Designing a minibinder against a Streptomyces SMP-30/Gluconolactonase/LRE-like protein

An arginine stands out from a strand of mostly nonpolar residues at this site on the Streptomyces SMP-30/Gluconolactonase/LRE-like region domain-containing protein. The structures and binding changes described here all come from computation, and none has been measured.

The target, possibly one domain of the full protein: MVLAAVPGSMLRVGIADGRVETLAEDAGPFPDGIVIESSAVYWTTMGTPTLDPAKGTGEAAEDFSPCDGGVHAMNLDGTGRRDLVRPGTVTTGKQLVSDGDGSLYWSDREGRRVSRVRTDGSGLTDLVVNPPGDISQECVGVAVDPGRVRRPSRRGPAPGRPRPLRSQ

The starting 88-residue minibinder: MRRPRPVVVSSELADDVKAILDDDGDLFIMLRIKPEFIERLRSLPPGTVIVFEVQSRDGEELFPFRLTVAEALRLFGGNLEALAREES

Predicted structure:
Amino acid sequence: MVLAAVPGSMLRVGIADGRVETLAEDAGPFPDGIVIESSAVYWTTMGTPTLDPAKGTGEAAEDFSPCDGGVHAMNLDGTGRRDLVRPGTVTTGKQLVSDGDGSLYWSDREGRRVSRVRTDGSGLTDLVVNPPGDISQECVGVAVDPGRVRRPSRRGPAPGRPRPLRSQ
Amino acid sequence: MRRPRPVVVSSELADDVKAILDDDGDLFIMLRIKPEFIERLRSLPPGTVIVFEVQSRDGEELFPFRLTVAEALRLFGGNLEALAREES
Repeated sequence: MVLAAVPGSMLRVGIADGRVETLAEDAGPFPDGIVIESSAVYWTTMGTPTLDPAKGTGEAAEDFSPCDGGVHAMNLDGTGRRDLVRPGTVTTGKQLVSDGDGSLYWSDREGRRVSRVRTDGSGLTDLVVNPPGDISQECVGVAVDPGRVRRPSRRGPAPGRPRPLRSQ
Repeated sequence: MRRPRPVVVSSELADDVKAILDDDGDLFIMLRIKPEFIERLRSLPPGTVIVFEVQSRDGEELFPFRLTVAEALRLFGGNLEALAREES
């Protein structure tokens, strides 16, 4: 059985009134990190994996060599969608953080690096590049150290999950 | 009269949920739904309300939102077609 990444959707929900808006039916292949800075939302995509049985089973068999992930932006109203880092540069964009001052940082698991770009798309650079062949180096996450770079607001990068409300 | 029934949605039914709360109280959610949950949605009345709950990273906050089955299928139903090759 071959597993393909399911495209993700992006929604905007008003917490006070419960309003739900669809900002994107297709946010790209395998979206992972998300931040807001100023008037835009930014997110990473890991890209579309294929399964390579020579690499292992399940998640370990995922092969992101097509390199079709990226770093993306759009306005909070869903307009102005653009790529800050186009497909072909980021292998698997994962954890994304903002310094609150126009810089975005993300981990690239399969690319074995931590990278930065400005919110206007300029200044793409690698801050850390890890050598190939070390599995612990493939899992390097990114965090903006609260004491050394401006901390994002209380909106931390974390997986959320659906769960039931209690019935009344 | 017909009453909506809440449907339990858990992390076992979603591949991934990532979210961030903006300063104005809006929650921006990226959501991937497992194909088996999409199939369960097809078996429910279209007016059935599904309650999703997004938990903050530190576990201190819970952010519910609601979609009807019809809305969820419109939004996520194309994902099932993209996953057709996963069926045995």

That arginine is target R12. Binder residues 25 to 31 pair with its strand through backbone hydrogen bonds, flanked by the binder's second and fifth strands and second helix. Substitutions always refer to the binder and are made on the template, the best design so far, initially the starting sequence.

How does V17I+L21T+E53D compare with the starting design?

Prediction: It scores below the template, which stays. Binder position 17 has no steady contact either way, position 21 still grazes target I15, and the shorter D53 loses faint contacts with target R161 and R163. The binder also shifts, losing its D26 salt bridge to target R19 and its F65 contact with target L11, which may matter more.

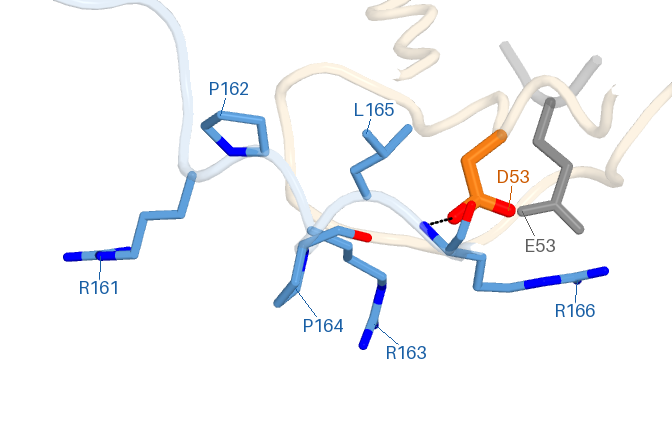
E53D near target R161 and R163, with the old side chain gray, the new one orange and target residues blue. Each close-up shows one of several predicted models, with close polar atoms joined by dashes; some don't hold up in repeat predictions, and the text doesn't count them.

What does E53D+L75K do?

Prediction: The design scores level with the template and is not adopted. D53 again loses its faint contacts. In the binder's second helix, L75 lies against target S9, L11, T22 and E25, whereas lysine leans on target V20 and hydrogen-bonds to T22. Polar contact may compensate for lost packing.

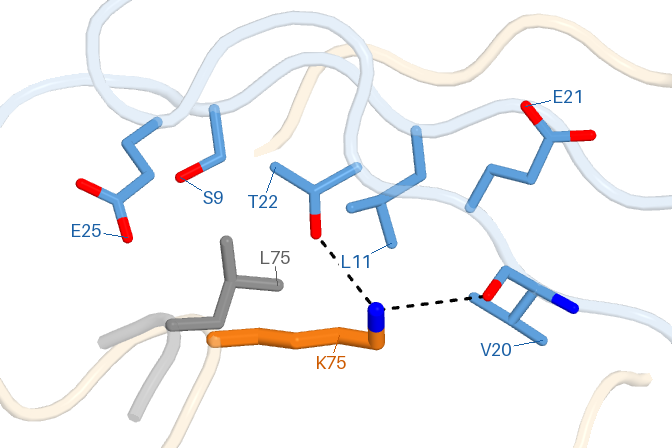
L75K with target S9, L11, V20, T22 and E25.

Where does I20V+D26S+N79Q land?

Prediction: It scores above the template and replaces it. The smaller V20 still covers target I34, V35 and I36. Binder S26 trades salt bridges with target R12 and R19 for a hydrogen bond to R12. The longer Q79 keeps its bond to the target P7 backbone and adds one to target S9. Any of the three could be responsible.

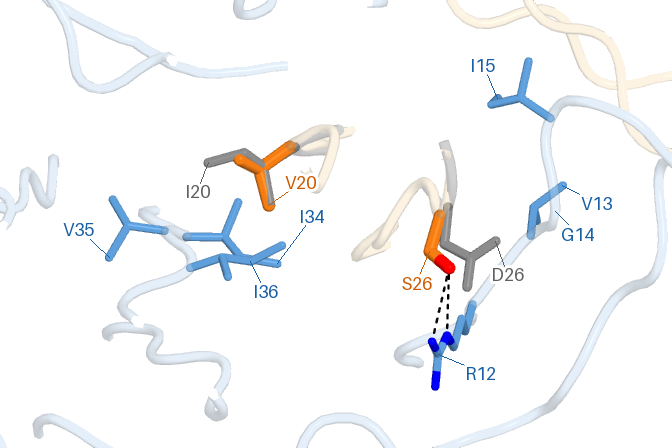
I20V and D26S with target R12, I34, V35 and I36.

How does D16S+L67Q+G77S fare?

Prediction: This design scores above the template and is carried forward. Binder D16 sits near target D32, so neutral serine probably relieves repulsion between two acids. Binder S77 adds a hydrogen bond to target E25, which glycine has no side chain to make. Q67 only brushes target V20, where leucine was well seated. The contributions cannot be separated.

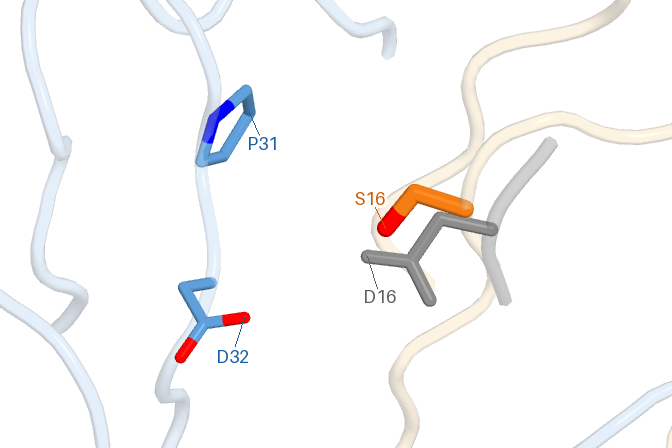
D16S beside target P31 and D32.

What follows from V17I+K18R?

Prediction: The design scores far below the template. Binder R18 keeps lysine's salt bridge and backbone hydrogen bond to target D32, and I17 loses only a marginal touch on target P162. These local contacts explain little, but the binder moves, taking its I29 and F65 off target L11.

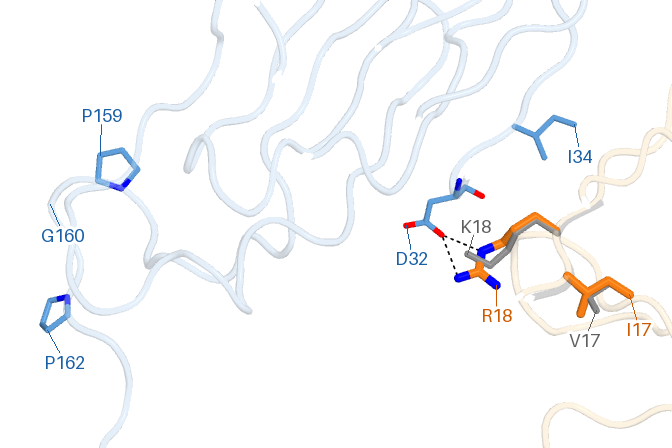
K18R and V17I with target D32 and P162.

What is the effect of S10T+F28I+I29V?

Prediction: It scores far below the template. Binder T10 loses a glancing contact with target L165. I28 keeps phenylalanine's neighbors, target R12, L23, I36 and L76, and adds M10, though a branched side chain may fill this space less well than a ring. Binder V29 keeps its backbone pairing with target L11 but no longer rests against it.

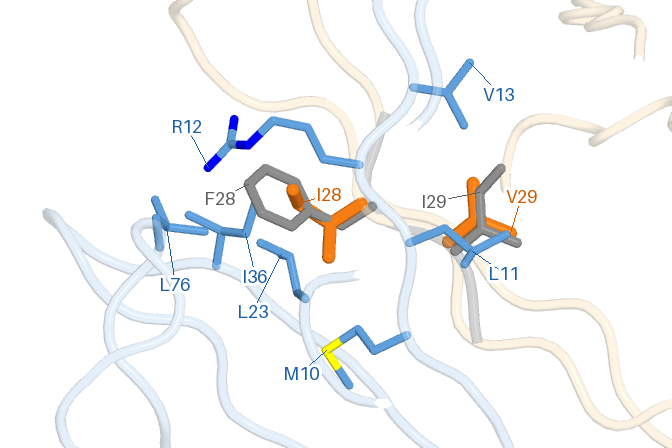
F28I and I29V with target M10, L11, R12, L23, I36 and L76.

How does V20I+R74L compare?

Prediction: The design scores well below the template. The restored binder I20 touches the same target I34, V35 and I36, while L74 gives up arginine's faint contact with target E25. Neither obviously explains so large a drop, although binder I29 and F65 again leave target L11.

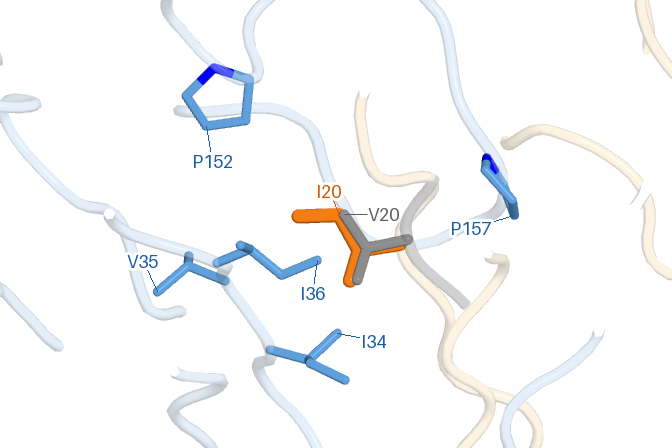
V20I against target I34, V35 and I36.

What happens with V17I+D22N+L31K?

Prediction: It scores far below the template. Binder I17 has no steady partner. Neutral N22 stays against target I36 but loses the salt bridge to target R154. Binder K31 loses leucine's backbone pairing with target S9, suggesting that a charge here unsettles the end of the paired strand.

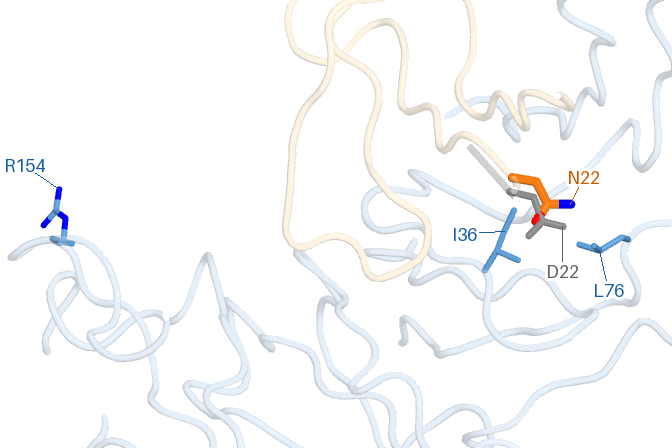
D22N with target I36, L76 and R154.

Where does A14F+R57M+F76L fall?

Prediction: The template scores above this design and stays. None of the new side chains holds a steady target contact. Binder R57 formerly grazed target P159 and R161, and binder F76 grazed target S9. The cost may be indirect, since binder I29 and F65 slip off target L11.

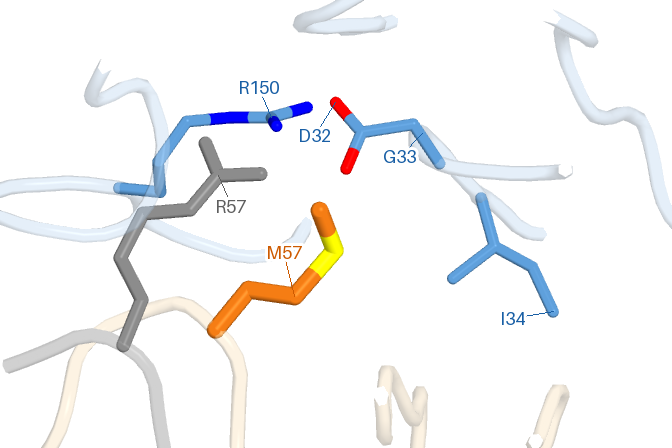
R57M, with the old binder laid onto the new pose, near target D32, G33, I34 and R150.

What does E12R+V17M+F28I bring?

Prediction: It scores far below the template. Binder R12 and M17 make no steady contact, and I28 again adds target M10 to phenylalanine's neighbors. Both designs with F28I drop sharply and lose packing at target L11, which points to the ring's value without isolating it.

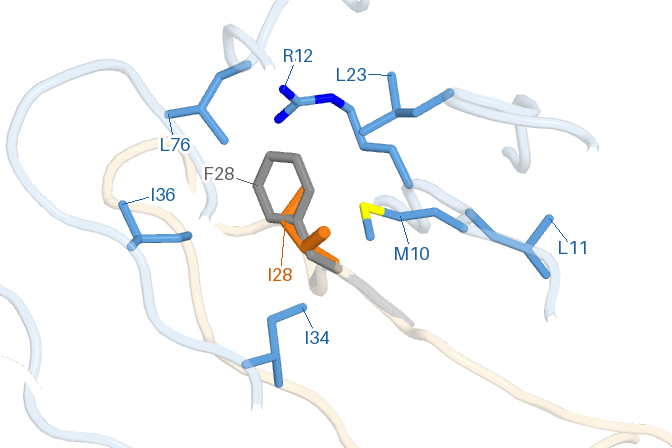
F28I among target M10, R12, L23, I36 and L76.

How does R32P+F63L+Q67I perform?

Prediction: The design scores below the template. Binder P32 keeps target V6 but exchanges target F30 for L3. Binder L63 loses the ring's contact with target I15, and I67 loses a faint one with target V20. The binder adopts a different pose, perhaps because proline restricts the strand's backbone.

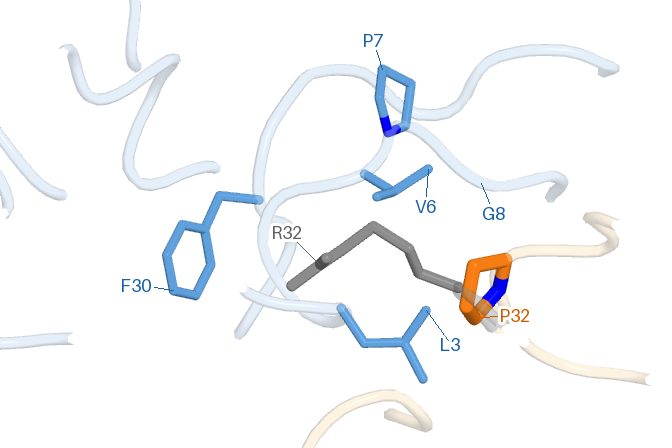
R32P with target L3, V6 and F30.

What comes of L73R+L75S?

Prediction: It scores above the template and takes its place. Binder position 73 has no steady contact before or after. S75 gives up leucine's packing against target S9 and L11, keeps the backbone bond to S9 and gains a hydrogen bond to target T22. The smaller residue may let the binder resettle: its L31 now meets target L11, and its R32 bonds to the target A5 backbone.

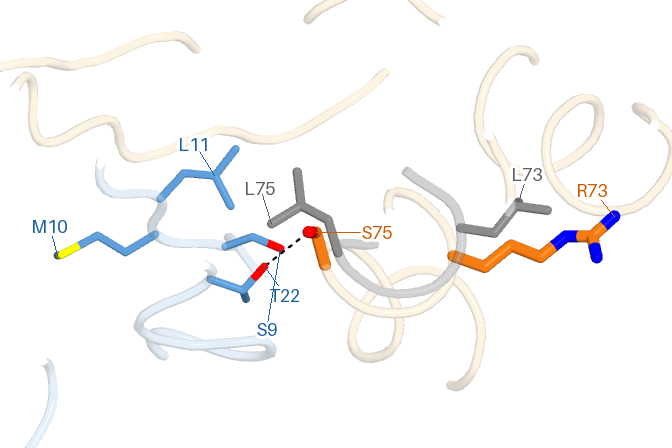
L75S and L73R with target S9, M10, L11 and T22.

How does I29Y+R32H+Q79N compare?

Prediction: This design scores below the template. Binder Y29 keeps the strand pairing and adds target V13. H32 retains target F30 and P31 but loses arginine's packing along V6, P7 and G8. The backbone partners of binder positions 32 and 79 move from target A5 to V6 and from A4 to P7. Shorter side chains may cover this region less well.

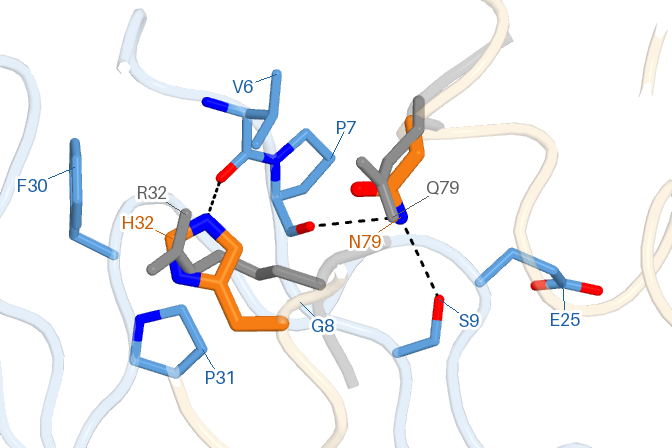
R32H and Q79N with target V6, P7, G8, F30 and P31.

What does V17M+I33L+Q55E change?

Prediction: It scores about even with the template, which is retained. None of these positions holds a steady target contact before or after, consistent with the unchanged outcome. Binder E86 gains backbone bonds to target M1 and V2 without evident benefit.

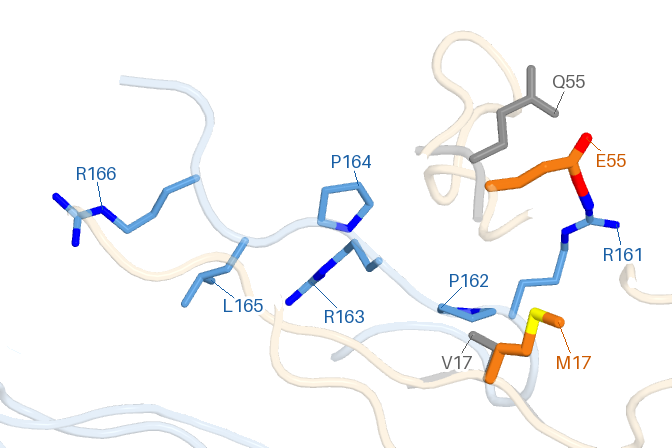
Q55E and V17M with target R161 through R166.

How does S10A+F65L+S75K fare?

Prediction: The design scores far below the template, and its placement is too uncertain to assign contacts. In the template, binder position 10 has no steady partner, F65 covers target L11, V13 and V20, and S75 bonds to target T22. Lysine at 75 is tolerated in an earlier design, so losing the ring is a plausible but unproven cause.

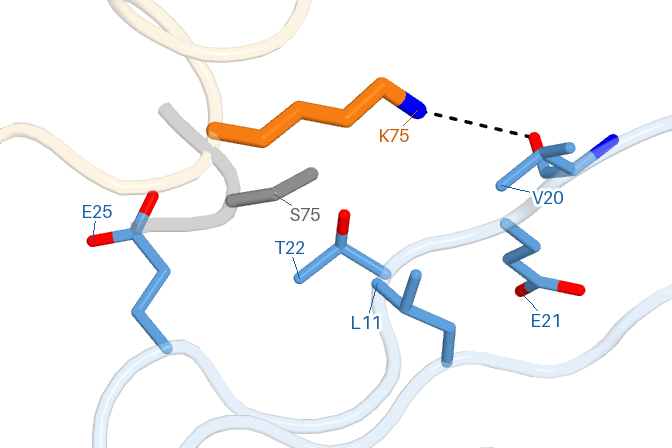
S75K near target L11, V20, T22 and E25.

What results from D22L+E61W?

Prediction: It scores below the template. Binder L22 touches target I36 just as aspartate does, and W61 reaches target R155 from a loop position previously out of contact. Binder K18 loses its packing against target D32, but the contacts offer no clear explanation.

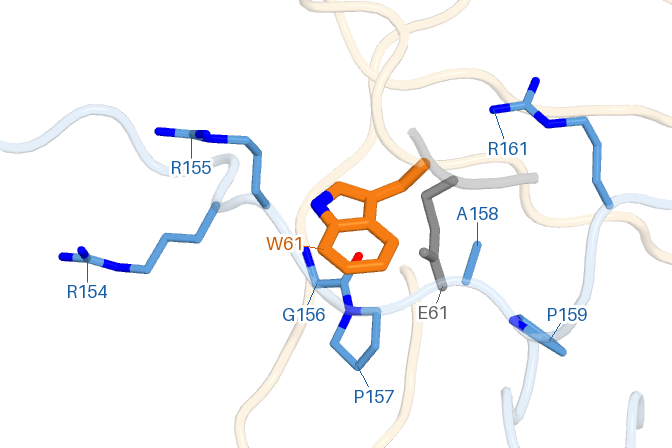
E61W beside target R154, R155 and P157.

Where does M30F+F63G land?

Prediction: The template scores far above it. Binder F30 keeps methionine's contacts with target M10, P31, I34 and W43, trading D32 for A27, while G63 abandons target I15. Binder R32 also loses its bond to target A5. A rigid ring at 30, the missing ring at 63, or both may be responsible.

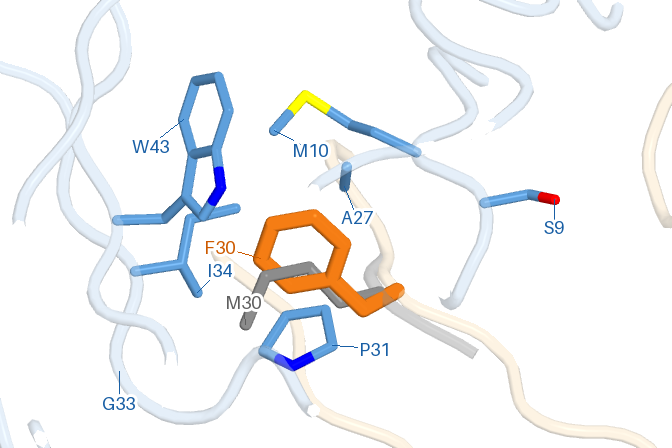
M30F among target M10, A27, P31, I34 and W43.

What does S10V+D23Q+S77N do?

Prediction: It scores on a par with the template and is not adopted. Binder positions 10 and 23 remain without steady contacts. N77 preserves serine's hydrogen bond to target E25 and adds some packing, so either small polar residue seems suitable.

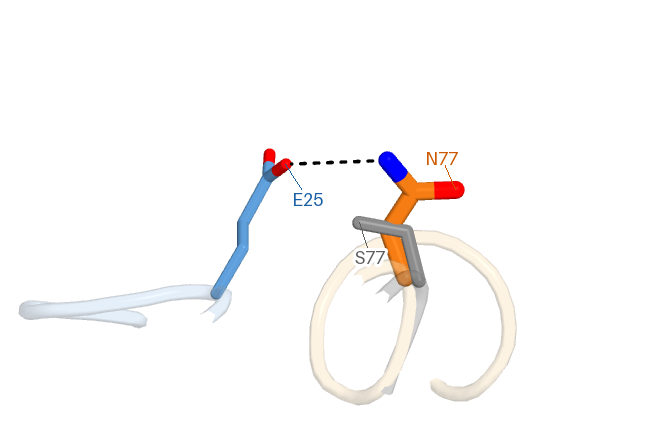
S77N beside target E25.

The best design combines I20V+D26S+N79Q, D16S+L67Q+G77S and L73R+L75S. It scores far above the start in predicted binding, with a confidently modelled interface.

Its sequence: MRRPRPVVVSSELADSVKAVLDDDGSLFIMLRIKPEFIERLRSLPPGTVIVFEVQSRDGEELFPFRQTVAEARRSFSGQLEALAREES

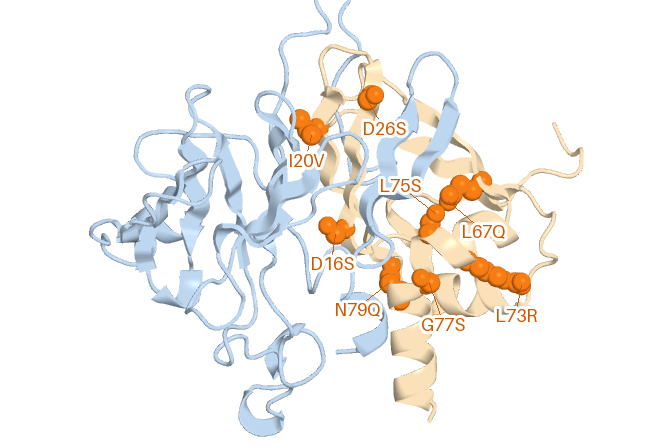
The final complex, with the target pale blue, the binder pale orange and side chains that differ from the start as orange spheres.

The predictions favor a binder whose residues 25 to 31 pair with target S9 through I15, supported by nonpolar side chains. These are F28 against target R12, L23 and I36, flexible M30 against target M10 and W43, L31 and F65 over target L11, F63 on target I15, and V20 against target I34 and I36.

Around this core, they favor binder K18 opposite target D32 with a neutral residue at 16, and small polar residues at 26, 75 and 77 for target R12, T22 and E25. Long side chains at binder 32 and 79 suit the target's N-terminal stretch.

They disfavor removing the binder's rings at 28, 63 or 65, placing a charge at 31, shortening R32, or shifting the binder so that F65 leaves target L11. Because every design changes several residues, these preferences remain inferences about individual positions.